Substitutions in a nanobody against an archaeal ABM domain-containing protein

The target, an ABM domain-containing protein from Archaea: MNSVKDSLWLETVVCSARKGVDARLERMLEARQEMRRRTEGCVRAWVSRSMDGQPMFLLQAIYEDQESWHRSAKRVADELDSRDGGIETLLGGPPLVGIFSLDPSNLDLGKA

The starting nanobody, numbered sequentially along its chain: EVQLQESGGGLVQAGGSLRLSCAASGSISDFLQVGWYRQAPGKQREVVAVITPEGSLWYVDSVKGRFTISRDNAKNTVYLQMNSLKPEDTAVYYCNVKILSSSGGSEWGKGTLVTVSS

The two are predicted to dock like this:
Amino acid sequence: MNSVKDSLWLETVVCSARKGVDARLERMLEARQEMRRRTEGCVRAWVSRSMDGQPMFLLQAIYEDQESWHRSAKRVADELDSRDGGIETLLGGPPLVGIFSLDPSNLDLGKA
Amino acid sequence: EVQLQESGGGLVQAGGSLRLSCAASGSISDFLQVGWYRQAPGKQREVVAVITPEGSLWYVDSVKGRFTISRDNAKNTVYLQMNSLKPEDTAVYYCNVKILSSSGGSEWGKGTLVTVSS
């Protein structure tokens, strides 16, 4: 795949909880990823925990295109952040976010 | 590569306001996480505010409710509106971009000095 138009969009987020709120942060992150999975144009979304016992989480989501990425972000803001205040107050520091191109063949999507 | 230049600093009385600007030499894409950082004399550089690619905002506790980060992609500019300034906000302020894959190649500019008098 040699075109941005043909690429999937991979969103990657690393974030860490403030002291004492790691379980709550994890639950809120899972809810956001579930909302993303139910939103048109989101191919996959998940949360992973750090293996070293730190209250650090990795979020990844795969979107069909930029519009789908924006749609998911808006839906999370409108439907979840409005109710629970968002995750940012639970974070011990700024999240680290990257947006990447992803070749669909790396996901073997034809077999899913 | 995007090069960033800070401006808007100066001397201001406690309780006053300043607006910092960060001009980019090229397009600031929606994919970049942009932040304001500051370094007071004799202290380590600290993150002040971040705007993520999806538009989420994060602020260090000491500035919440007083500072607002924003971006204007049409002008290739990032702003930090600083209200209710305190002497503790005195520092050189820097803007920079962060992406998860980048641990090198980023260079800090000269920054813009903010001095808050009591």

Every structure and binding outcome described here was computed rather than measured.

1. With L32I and P53F in the binder, affinity was predicted to fall below that of the starting design. Ile32 reached the target's Val97 and Ile99, while Phe53 kept proline's contact with Trp69 but exchanged Val97 for His70 and Ala73. The binder shifted, and its Phe31 left the target's Trp9, Trp69 and Ile99. Neither substitution was kept.

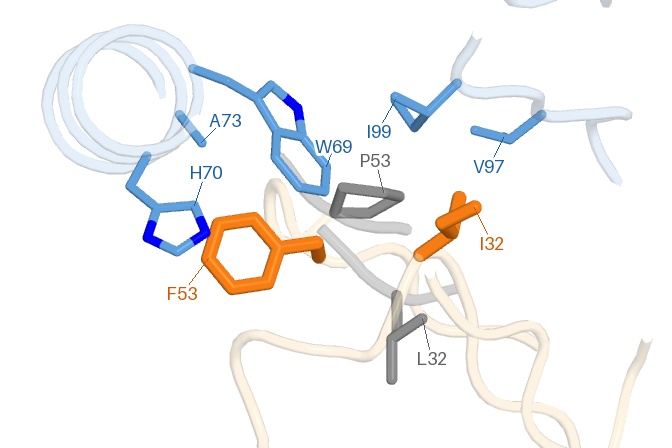
P53F and L32I near target Trp69, His70, Val97 and Ile99, with the old binder laid onto the new pose (old side chains gray, new orange, target residues blue). Only one of the repeated predictions is pictured each time, with dashes for its possible hydrogen bonds; the text follows the consensus of the predictions, so the two can differ.

2. The E54R, L100A variant was expected to bind far less avidly than the starting design, and could not be placed reliably. Arginine removed a like-charge pairing with the target's Glu11, but alanine shortened the binder's Leu100, which had rested against target residues including Val14, Leu96 and Val97.

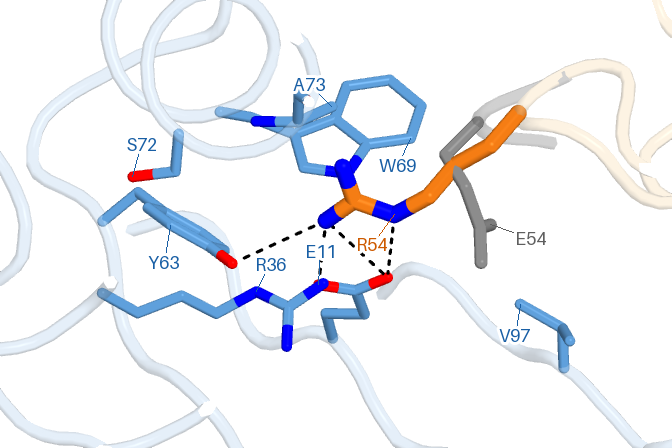
E54R near target Glu11, Arg36 and Trp69.

3. It seemed that P53V with L100A left predicted affinity far lower, again without a dependable pose. The binder's Pro53 had lain against the target's Trp69 and Val97. Since variants 2 and 3 shared L100A, lost hydrophobic bulk in CDR3 was a plausible cause, though never tested alone.

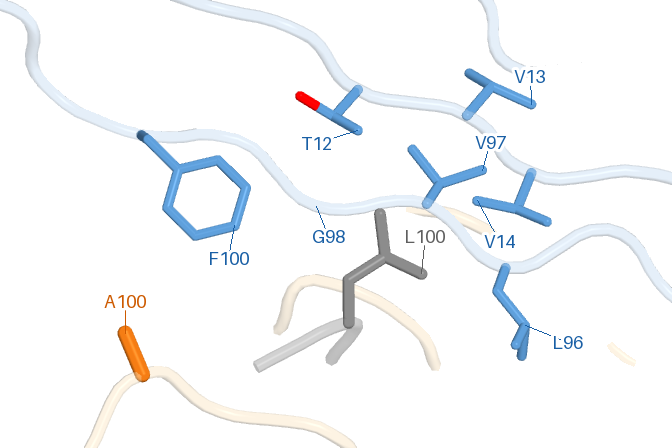
L100A laid onto the earlier pose, near target Val14, Leu96 and Val97.

4. S29E, L32I and S56T made what was predicted to be a better binder than the start. Ile32 met the target's Val97 and Ile99, hydrophobic strand residues suited to its branched side chain. Thr56 traded a hydrogen bond to target Glu88 for contact with Ile87, and Glu29 grazed target Gln66. As in variant 1, the binder shifted, its Lys98 hydrogen-bonded to the target's Val97 backbone and its Phe31 lost contact, so that loss appeared tolerable. This became the best design so far.

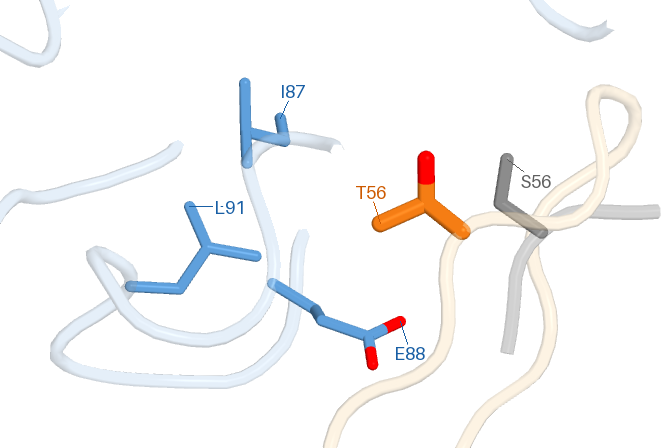
S56T near target Ile87, Glu88 and Leu91.

5. The E29P, I32M and L57F substitutions seemed to hurt modelled binding badly, leaving no trustworthy pose. The binder's Glu29 and Leu57 had only brushed the target. Flexible methionine may have fitted target Val97 and Ile99 less snugly, or proline may have distorted CDR1.

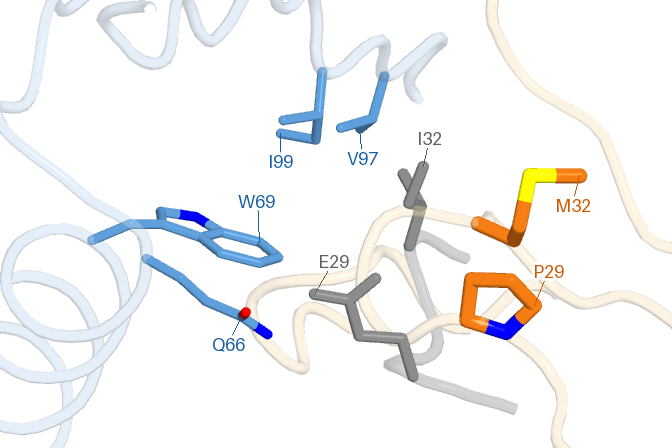
I32M and E29P near target Gln66, Val97 and Ile99.

6. V50F, P53D, K98R and S102D were expected to lower affinity greatly. The binder sat differently: Phe50 lay against target Asp81, Ser82 and Gly85 instead of Pro94, while Asp53 and Arg98 formed salt bridges with target Lys74 and Asp81, respectively. Aspartate probably suited proline's nonpolar site poorly.

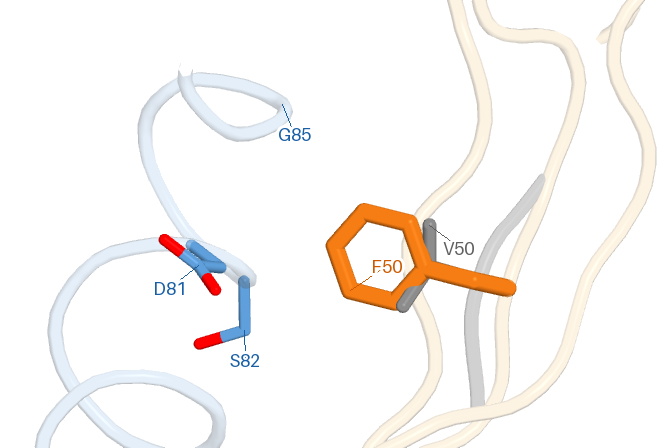
V50F near target Asp81, Ser82 and Gly85, with the old binder laid onto the new pose.

7. With D30E, T52V, P53I and L100I, affinity was predicted to fall. Glu30 kept the hydrogen bonds to target Gln66 and His70, and both it and Ile100 gained contact with target Trp69. However, the target's Val97 lost contact with binder residues 33 and 53, and its Pro95 with binder Gln33 and Trp58, which may have outweighed those gains.

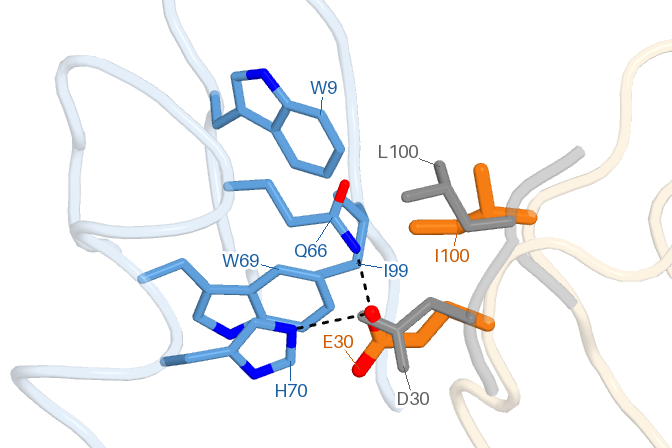
D30E and L100I near target Trp9, Gln66, Trp69 and His70.

8. The I32G, T52S, L100M, S102L variant was expected to bind much less avidly than the best design so far, and its placement was uncertain. Glycine and serine removed carbon that had covered the target's Pro95, Val97 and Ile99, plausibly leaving that nonpolar patch poorly filled.

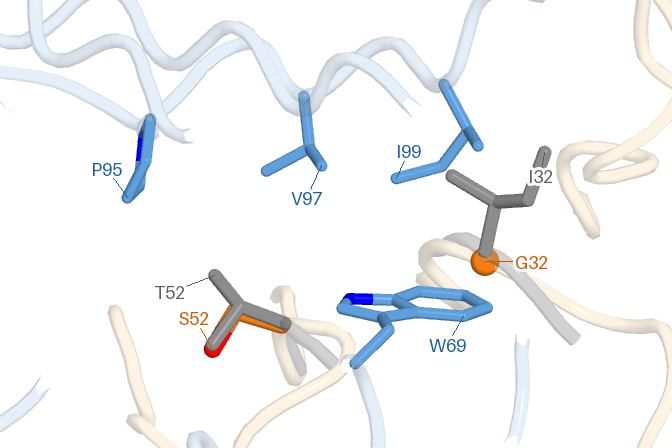
T52S and I32G laid onto the earlier pose, near target Pro95, Val97 and Ile99.

9. It seemed that E29D, V50I and E54L left computed affinity far lower, with no reliable arrangement of the complex. In variant 4, the binder's Glu54 formed a salt bridge with target Arg36, which leucine could not supply. The larger Ile50 may also have crowded target Pro94.

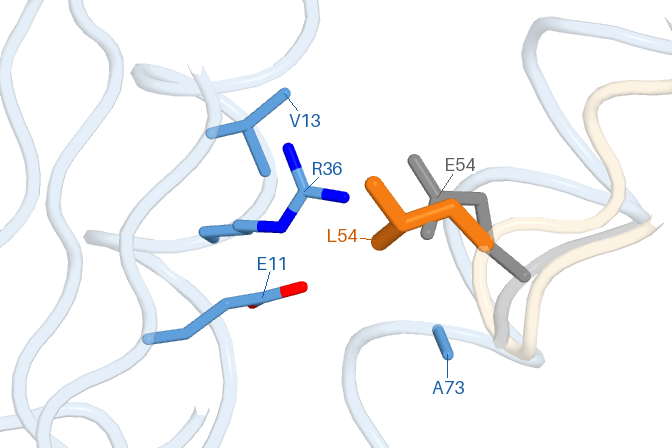
E54L near target Glu11, Arg36 and Ala73.

10. T52N, E54P and L57Y gave a much poorer predicted binder. Polar Asn52 only skimmed the target's Pro95 and Val97, and Pro54 retained target Ala73 but lost the Arg36 salt bridge. Tyr57, like leucine, hardly reached target Glu88. The binder's Gln33 and Pro53 also came away from target Val97, suggesting a wider loosening.

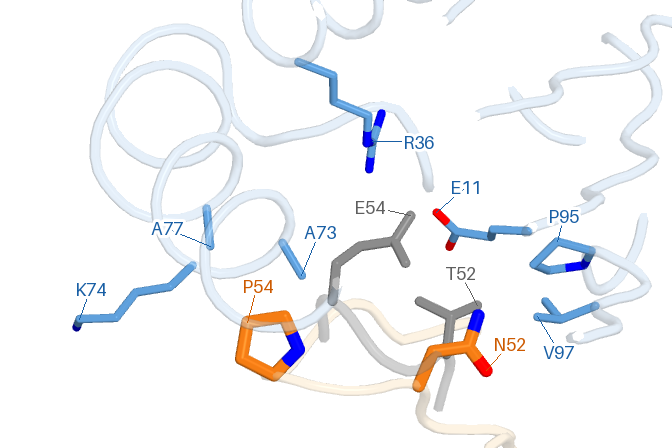
E54P and T52N near target Arg36, Ala73, Pro95 and Val97.

11. The E29A, Q33P, P53R and S102L substitutions seemed to hurt predicted binding severely, and no convincing pose emerged. Pro33 could not reproduce glutamine's hydrogen bond to the target's Pro95 backbone, and Arg53 brought charge to a position facing target Trp69 and Val97. Either could have contributed.

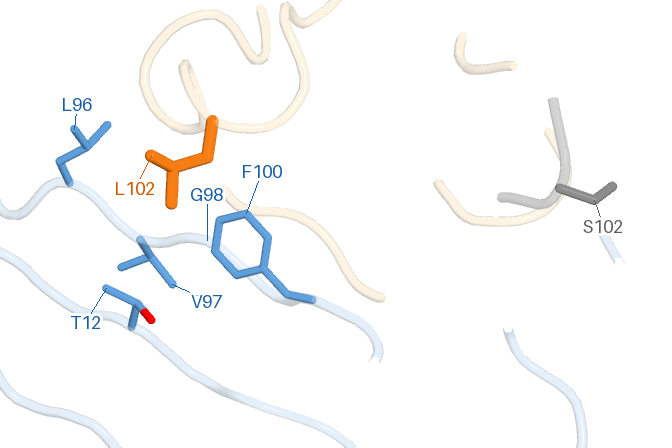
S102L laid onto the earlier pose, near target Thr12, Leu96 and Phe100.

12. D30R, P53D and W58Y were expected to lower affinity sharply, and the pose was unresolved. The binder's Trp58 had spread across the target loop from Leu91 to Pro95 and hydrogen-bonded to the Gly93 backbone, a fit tyrosine might not match. The other substitutions reversed the charge facing target Gln66 and His70, and again made binder position 53 charged.

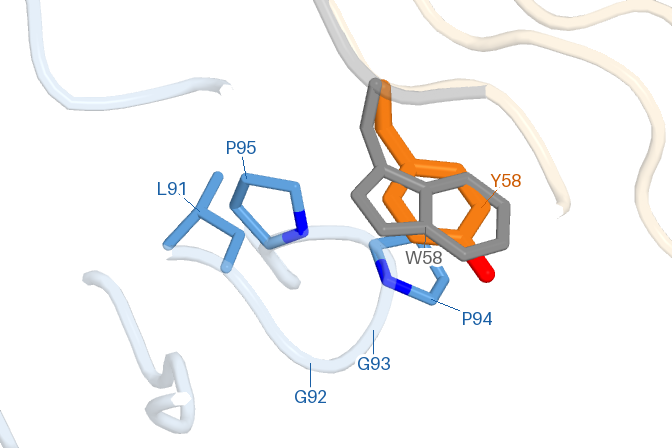
W58Y laid onto the earlier pose, near target Leu91, Gly93, Pro94 and Pro95.

13. With T52I and E54D, affinity was predicted to rise. Ile52 offered the target's Pro95 and Val97 a wholly nonpolar side chain. The shorter Asp54 kept the salt bridge to target Arg36 without lying close to Glu11, probably easing repulsion, and added contact with target Val76 and a backbone hydrogen bond to Ala77. The binder's Leu57 and Tyr59 settled against target Glu88, although its Gln33 and Val50 lost contacts. Both substitutions were carried forward.

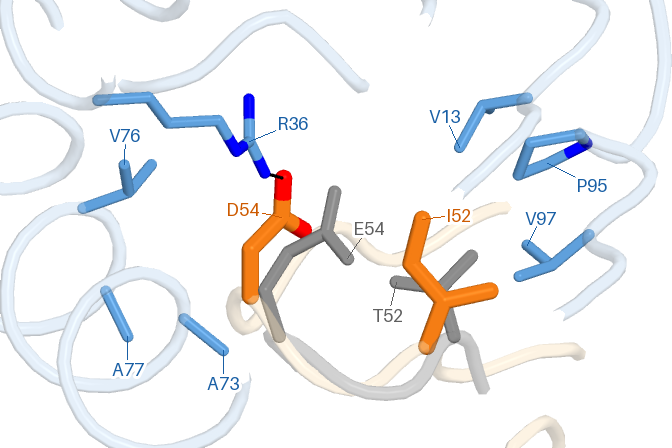
E54D and T52I near target Arg36, Val76, Ala77, Pro95 and Val97.

14. The V34L, P53F, L57K, K98R variant was expected to bind more avidly than the best design so far. Where Pro53 had touched only the target's Trp69, Phe53 also reached Glu11, Val13, Val97 and Ile99. The ring had lain differently in variant 1, so its value may have depended on its neighbours. Arg98 hydrogen-bonded to the target's Val97 backbone, Lys57 stayed against target Glu88, and Leu34 made no lasting contact. All four were kept, though none could be credited alone.

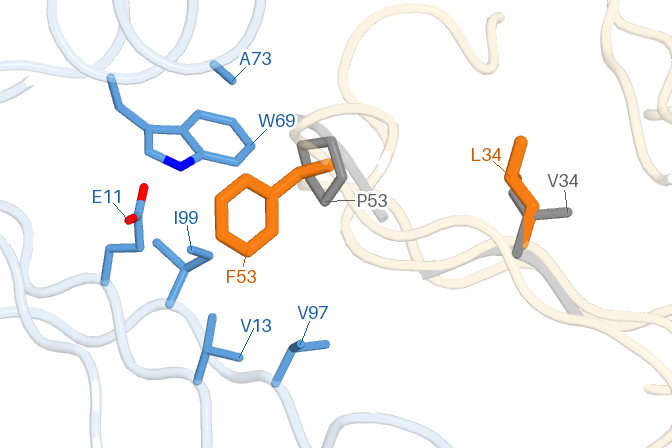
P53F and V34L near target Val13, Trp69, Val97 and Ile99.

15. It seemed that S103G, G105K and S106E left predicted affinity about where it was. These CDR3 positions had no steady hold on the target before or after. The binder's Asp30 lost its hydrogen bond to target His70, and its Gln33 left Val97, at no clear cost. The substitutions were not kept.

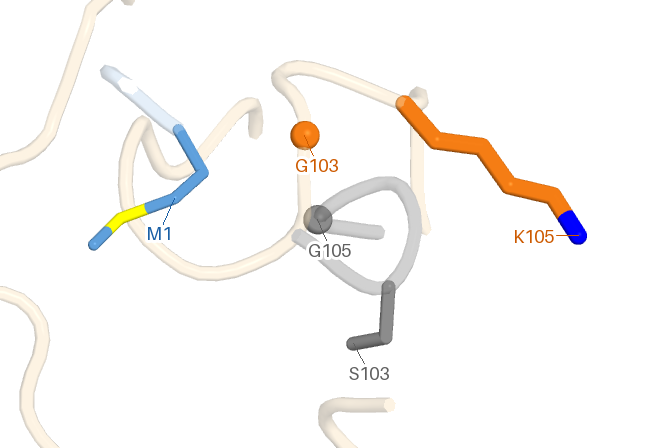
S103G and G105K with target Met1, with the old binder laid onto the new pose.

16. E29D, I32M, F53E and K57E gave a far poorer predicted binder that could not be positioned with confidence. Glu53 replaced an aromatic ring with a charge in a largely hydrophobic site, Glu57 may have repelled target Glu88, and Met32 again replaced the isoleucine facing target Val97 and Ile99.

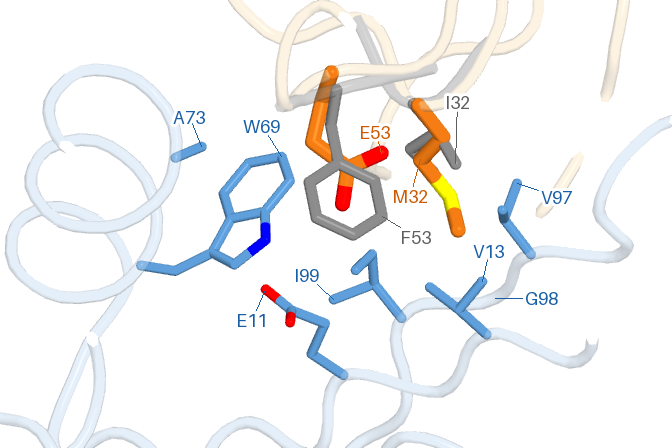
F53E and I32M laid onto the earlier pose, near target Glu11, Trp69, Val97 and Ile99.

Variant 14 was the best overall, carrying S29E, L32I, V34L, T52I, P53F, E54D, S56T, L57K and K98R. It was predicted to bind far better than the start, with a confidently modelled interface.

Its sequence: EVQLQESGGGLVQAGGSLRLSCAASGSIEDFIQLGWYRQAPGKQREVVAVIIFDGTKWYVDSVKGRFTISRDNAKNTVYLQMNSLKPEDTAVYYCNVRILSSSGGSEWGKGTLVTVSS

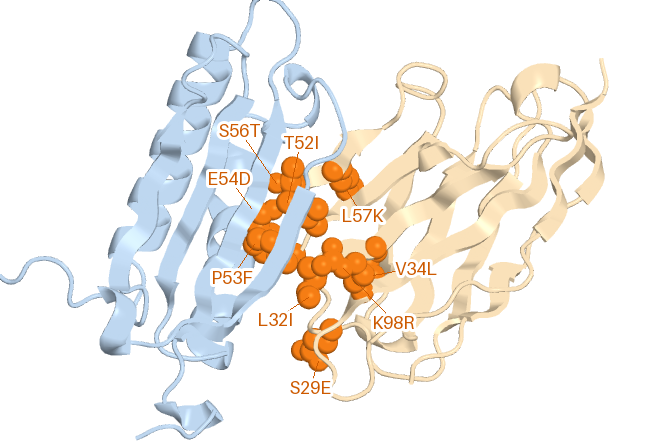
The final complex, with the target pale blue, the binder pale orange and side chains that differ from the start as orange spheres.

The predictions favored hydrophobic cover for the target's Val13, Trp69, Pro95, Val97 and Ile99, supplied by the binder's Ile32, Ile52 and Phe53. Alongside these, binder Trp58 lay across the target's Leu91 to Pro95 loop, and binder Leu100 met target Trp9 and Trp69. Polar binder residues completed the fit: Asp54 and Asp61 paired with the target's Arg36 and Arg18, Asp30 hydrogen-bonded to its Gln66 and His70, and Arg98 to its Val97 backbone.

The predictions disfavored binders with a charge at position 53, alanine at 100, glycine or methionine at 32, serine or asparagine at 52, or no acid at 54. Because substitutions always came in groups, each of these preferences remained an inference.